# Designing a minibinder against an IrrE-like domain

The binder covers a patch of strands and loops on an IrrE N-terminal-like domain-containing protein from Bacillota. This surface mixes aliphatic and aromatic side chains with polar and acidic ones.

Target sequence: MGDDIPKIVNRLIKKHGTNNPFDLCKCLGYTVLFCELPDCTNGFYQYVIRNNIIYINNDRSEREQHIICGHELGHGILHKKTNSIYLDTRTFFKTSTFETEADRFSAELLIREDVKNFEGLCIHRIAKILNVPERFVELKYQ

Starting binder, 86 residues: SKEKEALKKELERLLGKAVFLAFEAEKVRKKTGKIDAEELAKVNEKVVKQVDTYVNNKNLSPEEIRELIKEAQDAIEILKEMLKSN

Structure prediction before any mutation:
Amino acid sequence: MGDDIPKIVNRLIKKHGTNNPFDLCKCLGYTVLFCELPDCTNGFYQYVIRNNIIYINNDRSEREQHIICGHELGHGILHKKTNSIYLDTRTFFKTSTFETEADRFSAELLIREDVKNFEGLCIHRIAKILNVPERFVELKYQ
Amino acid sequence: SKEKEALKKELERLLGKAVFLAFEAEKVRKKTGKIDAEELAKVNEKVVKQVDTYVNNKNLSPEEIRELIKEAQDAIEILKEMLKSN
Repeated sequence: MGDDIPKIVNRLIKKHGTNNPFDLCKCLGYTVLFCELPDCTNGFYQYVIRNNIIYINNDRSEREQHIICGHELGHGILHKKTNSIYLDTRTFFKTSTFETEADRFSAELLIREDVKNFEGLCIHRIAKILNVPERFVELKYQ
Repeated sequence: SKEKEALKKELERLLGKAVFLAFEAEKVRKKTGKIDAEELAKVNEKVVKQVDTYVNNKNLSPEEIRELIKEAQDAIEILKEMLKSN
């Protein structure tokens, strides 16, 4: 459930000693491929023949690729058991529950600061300081 | 080596493209019925095997990587043709 996502992320970080999504992929045996995708597609996750594979658009900035990797890892951790063929619909369902949970996973992973560090600041300013989308700040500190 | 790493990067780029196009072709098939299900299943099986071979075989020679690149390119062209007329 969505309420468990912060706990899941905290346990992963504690177990592996990192919040870097690429480092976590290495620890968890996820393959990350940088590939040619249409401009409207950030990435996707595939579970095939017991392989966990994350595909990332190679036309994204390094920071964007970290965000995307965290998002797709979220799918691999949270949604693998629900649909092994759920790859196409996830790249186009930005407002679905599954996409929101993957965004929340990535936000929890990338934003480790306590909300008290930003007392009095609006979401826009916090997002600029953390170099993440405003949606991630909203999801993390909801 | 630099050559082997360049071949790996090229293969990864193509494999992602092939998988993406296979997903798009399946979406079009389900939505319109204008893509032959058996032909799509054949090319998708090839793409899946190419991905599995690359991901699970760390000792691929440059020649084997070049063969996978050619196979991925062939699959991409088939998938593009399926998508072009729809």

The binder's first helix lies against target L33, E36, L37, P38, T41, F44 and Y55, while its second meets target T31, V48, I49 and N51. All structures and binding effects here are computed, not measured, and may be mistaken. Each step edits the binder's best design so far, called the template.

## Step 1

True or false: the variant with R13→K, K27→L, Y54→F and V55→A is predicted to bind less tightly than the template. True, by a wide margin.

In the template, R13 forms a salt bridge with target E36, V55 rests on target T31, Y54 grazes target L33, and K27 has no steady partner. The variant cannot be placed reliably, so its contacts are unknown. Lysine keeps the charge but changes the bridge's geometry, and alanine offers less surface; either could contribute. The template stays.

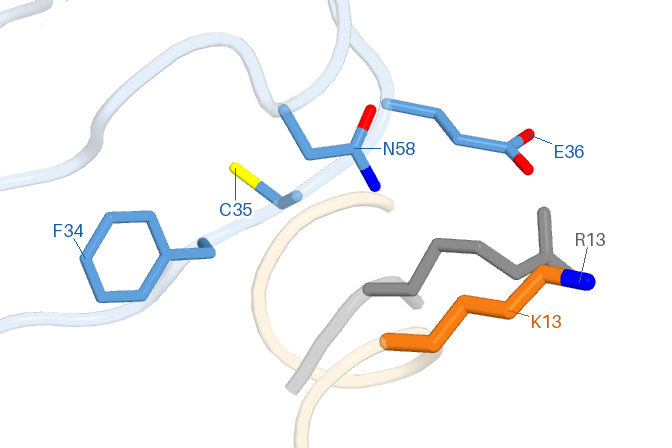
R13→K near target F34, C35, E36 and N58, with the old side chain gray, the new one orange and target residues blue. Only one of the repeated predictions is pictured each time, with dashes for its possible hydrogen bonds; the text counts only contacts that most of the models share.

## Step 2

Do F23→R and K30→I increase, decrease or preserve predicted binding? They increase it.

On the first helix, F23 lies against target F44. Arginine keeps that contact and adds a hydrogen bond to the backbone of target Y45, its long stem supplying packing and its tip a donor. Position 30 has no steady contact before or after, so R23 is the likelier cause, though it is not tested alone. Both edits enter the template.

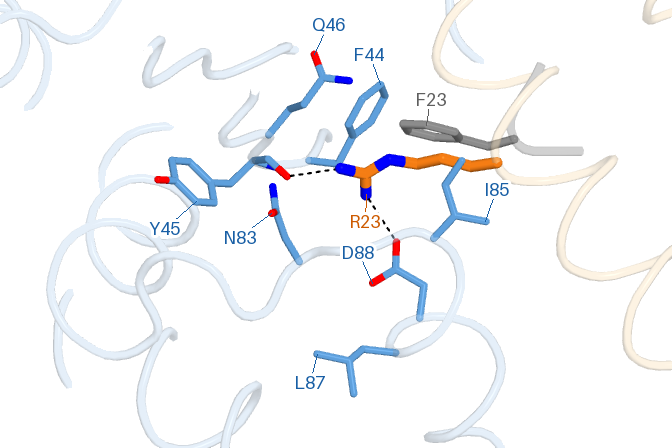
F23→R beside target F44, Y45 and Q46.

## Step 3

Do E12→Y, R13→I, A22→S and N44→R leave predicted binding unchanged? No, it falls sharply.

No dependable binding arrangement emerges. In the template, E12 leans on target L33, while A22 and N44 lack steady partners. Isoleucine cannot reproduce R13's salt bridge with target E36, a plausible cost that cannot be separated from the other edits. None is kept.

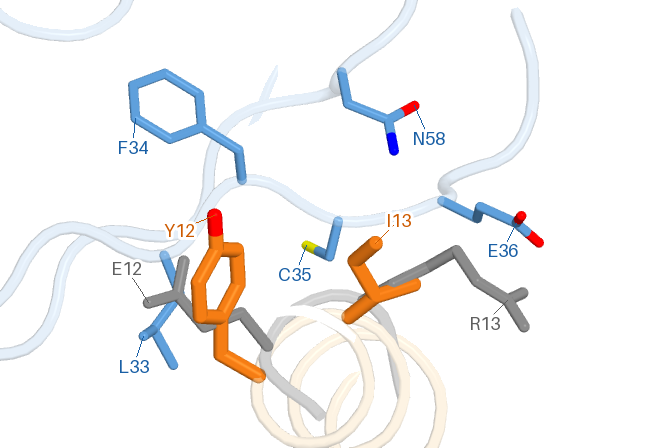
E12→Y and R13→I near target L33, F34 and E36.

## Step 4

Are L15→Y, K17→L, A22→V and N44→A helpful, harmful or neutral? They are predicted to be very harmful.

Position 15 still only brushes target Y55, position 17 likewise target E36, and position 44 remains unengaged. V22 now grazes target F92, which binder E26 also contacts. These modest changes do not explain the loss. The template stands.

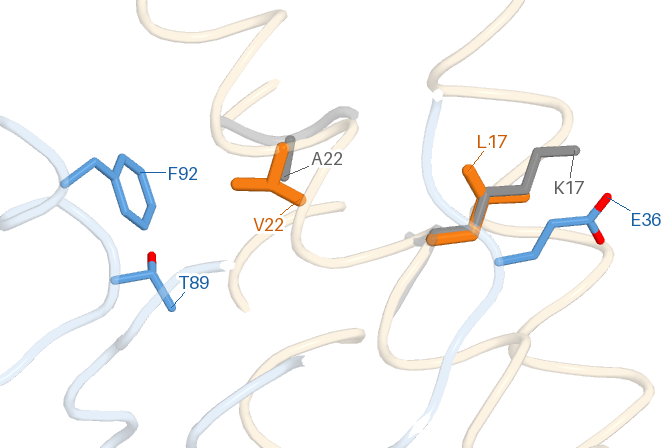
K17→L and A22→V with target E36, T89 and F92.

## Step 5

What do E12→Q, R23→Y, I30→L and D52→Y do to the modelled complex? They weaken it.

Q12 keeps target L33 and adds a hydrogen bond to the backbone of target F34, while position 30 stays uninvolved. Y23 holds target F44 but loses the Y45 backbone bond. D52 contacts target I49 and hydrogen-bonds to N51, whereas Y52 only skims target T31 and N51.

The binder shifts. Its E45 and K49 reach target I49 and its V48 reaches target I53, but the R13 salt bridge and N56's bond to target N51 disappear. The polar losses may outweigh the gains, and the edits are dropped.

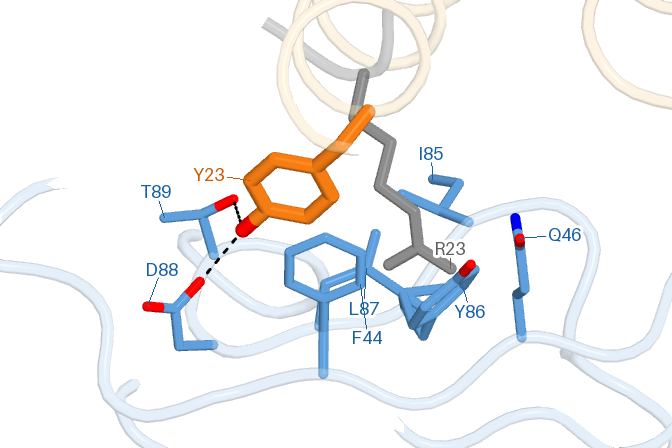
R23→Y near target F44, Q46 and L87.

## Step 6

True or false: the variant with E12→A and K27→R is expected to bind less tightly than the template. True, it is weaker.

A12 still meets target L33, now joined by binder Y54, and R27 reaches target T91, which K27 does not steadily touch. However, R23 loses its bond to the target's Y45 backbone, which may matter more than the added packing. Neither edit is retained.

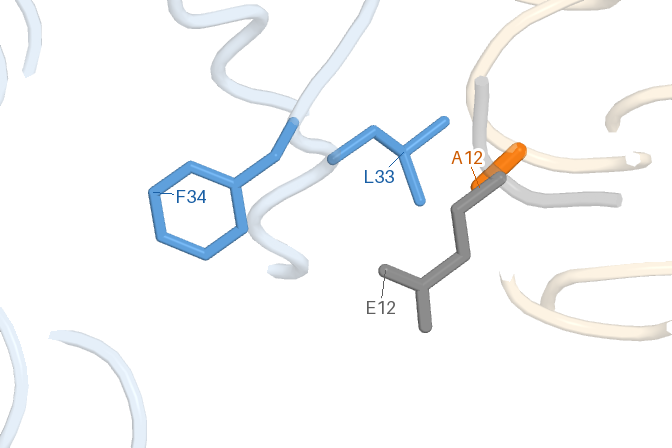
E12→A beside target L33 and F34.

## Step 7

How should the predicted effect of E39→K, D52→L, V55→I and N56→K on binding be classified? As an increase.

All lie on the second helix. L52 trades aspartate's hydrogen bond for packing against target N51 and keeps target I49. The larger I55 extends from target T31 to N51 and I53. K56 preserves the hydrogen bond to target N51, and position 39 has no steady contact either way.

Although binder V48 loses target I49, fuller nonpolar coverage of these strands probably accounts for the gain. All four edits join the template.

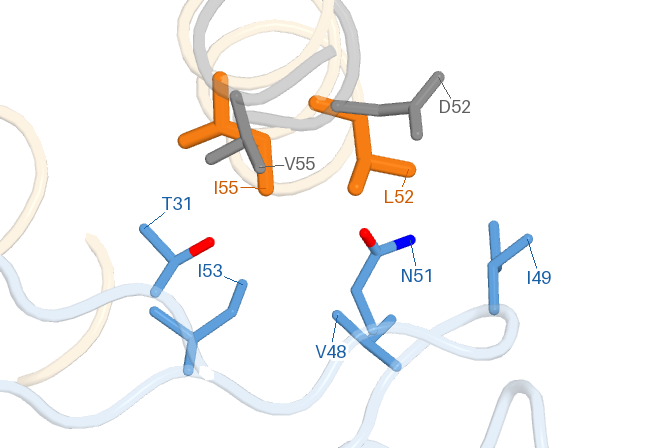
V55→I and D52→L against target T31, I49, N51 and I53.

## Step 8

Do E38→K and Q50→Y leave predicted binding unchanged? Yes, essentially.

Neither second-helix position steadily touches the target before or after, which is probably why a charge reversal and a new ring are tolerated. The template is unchanged.

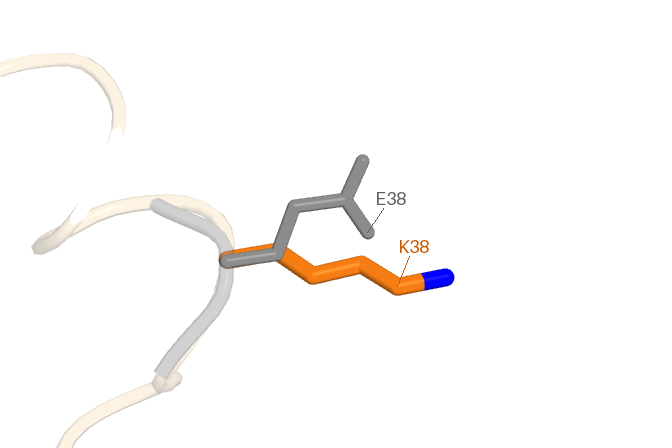
E38→K, with no target residue near enough to draw.

## Step 9

Are K31→A and A41→G predicted to help, hurt or be neutral? They are about neutral.

Neither site has a lasting target contact in either form. Glycine can destabilize a helix, but no clear penalty appears here. The edits are left behind.

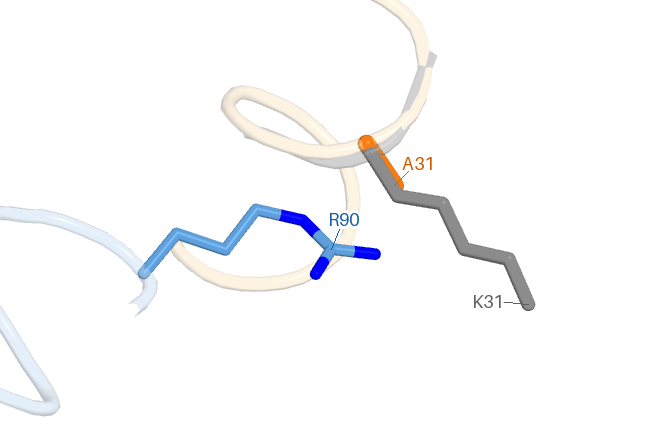
K31→A near target R90.

## Step 10

What do E12→D, R23→V, N44→T and L52→H do to the complex's predicted strength? They greatly reduce it.

The variant has no trustworthy placement. Valine cannot supply R23's side-chain hydrogen bond, histidine is more polar than leucine beside target I49, and aspartate has less reach toward target L33. Any of these could contribute; N44 has no steady contact to lose. The template stays.

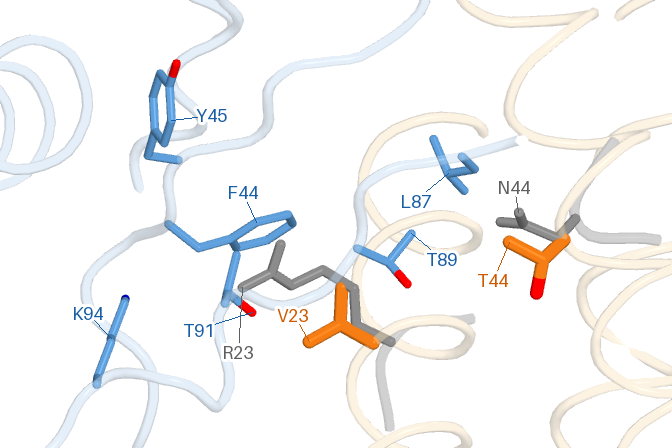
R23→V and N44→T with target F44, Y45 and T91.

## Step 11

True or false: G16→D, K17→F, F20→H and Y54→R lower predicted affinity. True, and severely.

The variant's position is too uncertain to read contacts. In the template, G16 sits just over target C35, L37, F44 and Y55, an awkward, largely nonpolar setting for aspartate. F20 covers target L37, P38, T41 and F44, which polar histidine may suit less well. Phenylalanine cannot keep the salt bridge that K17 now makes with target E36, while Y54 has only light contact with target L33. Nothing is carried forward.

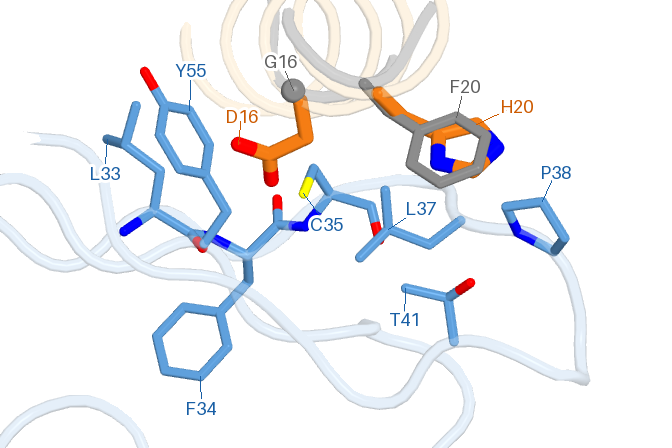
F20→H and G16→D, overlaid on the template's pose, near target C35, L37, P38 and Y55.

## Step 12

With E12→R, V19→F, K27→R and L52→F, is predicted binding increased, decreased or unchanged? Greatly decreased.

Again no reliable arrangement is found. V19 nestles against target F44 and Y55, and L52 against target I49 and N51, so rings may crowd these sites. The arginines, replacing residues beside target L33 and T91, could also contribute. The template holds.

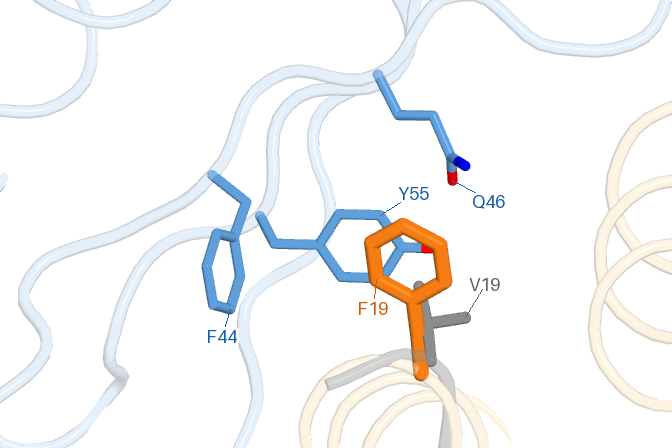
V19→F beside target F44, Q46 and Y55.

## Step 13

Does predicted binding stay the same with E12→M, V48→R, L52→G and Y54→F? No, it drops steeply.

M12 keeps target L33, R48 keeps the target's own V48, and F54 grazes L33 as tyrosine does. The clear change is at binder position 52, where glycine gives up target N51 and scarcely reaches I49. Lost packing and a more flexible helix are plausible causes. The edits are discarded.

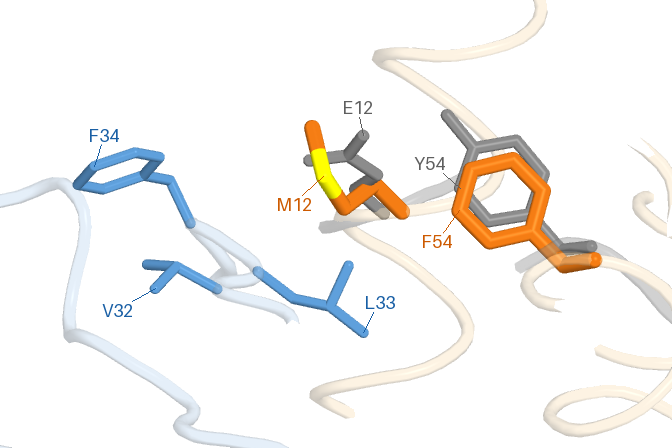
E12→M and Y54→F near target V32, L33 and F34.

## Step 14

How do K17→L, F20→Y, N44→R and Q50→Y rate: helpful, harmful or neutral? Roughly neutral, by prediction.

Y20 preserves the ring's contacts with target L37, P38, T41 and F44, and positions 44 and 50 remain unengaged. L17 forfeits the salt bridge and only skims target E36. That bridge seems dispensable, perhaps because the template's R13 also pairs with E36. The template is retained.

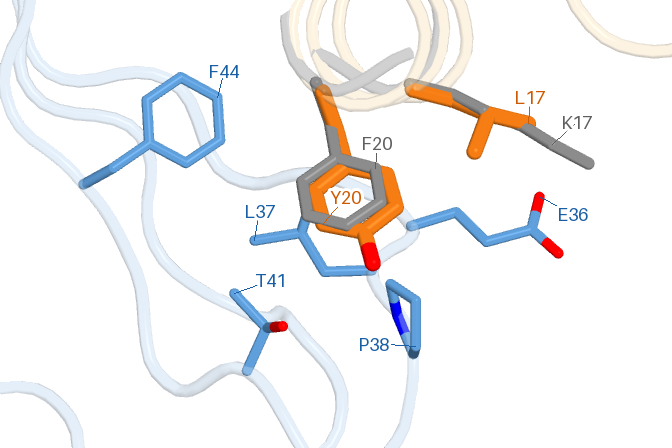
F20→Y and K17→L with target E36, L37, P38, T41 and F44.

## Step 15

What do K31→A and P62→E do to the strength of the modelled complex? Nothing notable.

These positions, on the first and third helices, make no steady target contact before or after. The result agrees with the earlier tolerance of K31→A, and neither edit is adopted.

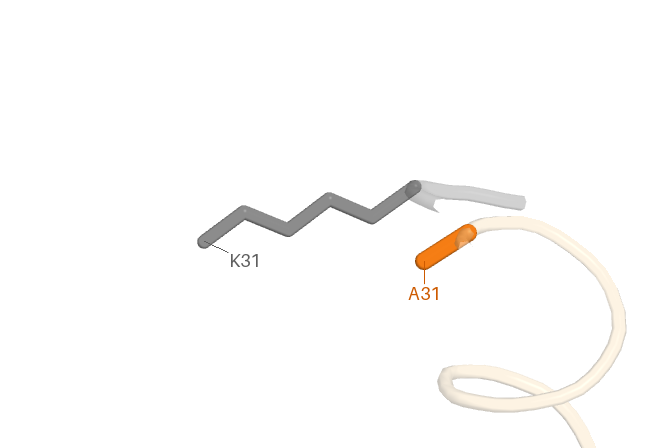
K31→A, with no target residue within drawing range.

## Step 16

True or false: the variant with G16→L and Y54→S is predicted to bind less tightly than the template. True, much less tightly.

L16 presses on target C35 and Y55, which glycine only brushes, and S54 loses the light touch on target L33. The binder shifts: its E45, V48 and K49 gain target I49, but E12 leaves target L33 and R13 leaves target E36. Leucine may wedge the first helix out of place, although the serine's share is unknown. The template stays.

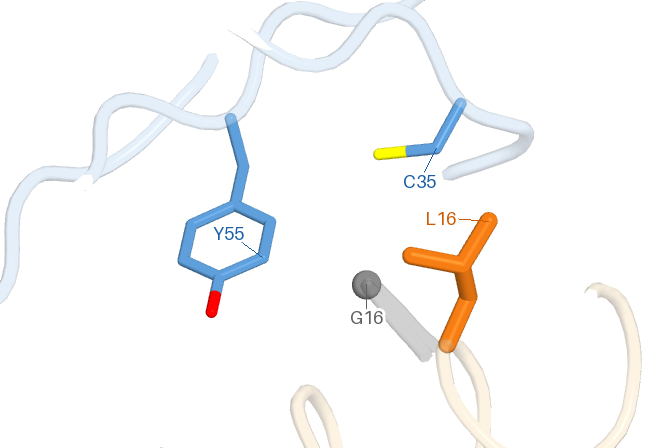
G16→L against target C35 and Y55.

## What this target wants

The best design overall comes from step 7 and carries F23→R, K30→I, E39→K, D52→L, V55→I and N56→K. Its interface is modelled with confidence, and it is predicted to bind better than the start.

Final binder: SKEKEALKKELERLLGKAVFLAREAEKVRIKTGKIDAEKLAKVNEKVVKQVLTYIKNKNLSPEEIRELIKEAQDAIEILKEMLKSN

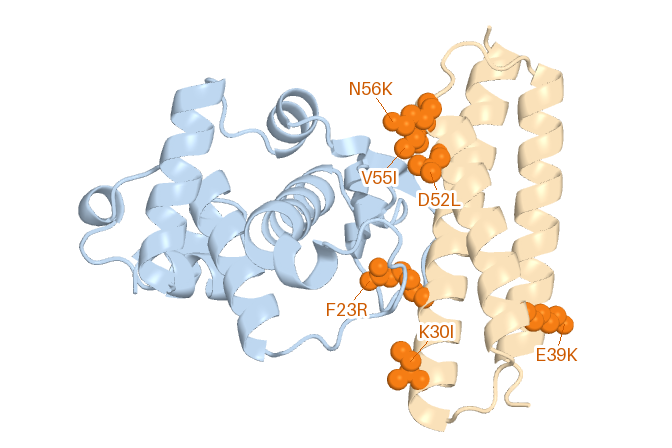
The whole final complex, with the target pale blue, the binder pale orange and side chains that differ from the start as orange spheres.

On the binder's first helix, the predictions favor E12 beside target L33, R13 paired with target E36, glycine at 16, and compact V19 against target F44 and Y55. Position 20 suits phenylalanine or tyrosine over target L37, P38, T41 and F44. Position 23 suits arginine, which lies on target F44 and bonds to the Y45 backbone.

On the second helix, they favor V48 against the target's V48, aliphatic L52 and I55 over target T31, I49, N51 and I53, and a donor such as K56 for target N51. Y54 is worth keeping despite its light contact, since every variant replacing it fares far worse.

The predictions argue against bulk at 16 or 19, rings or glycine at 52, and losing R13's salt bridge or R23's hydrogen bond. Because edits come in groups, these preferences are inferences. Positions 31, 38, 41, 50 and 62 tolerate the substitutions tried, with no predicted gain.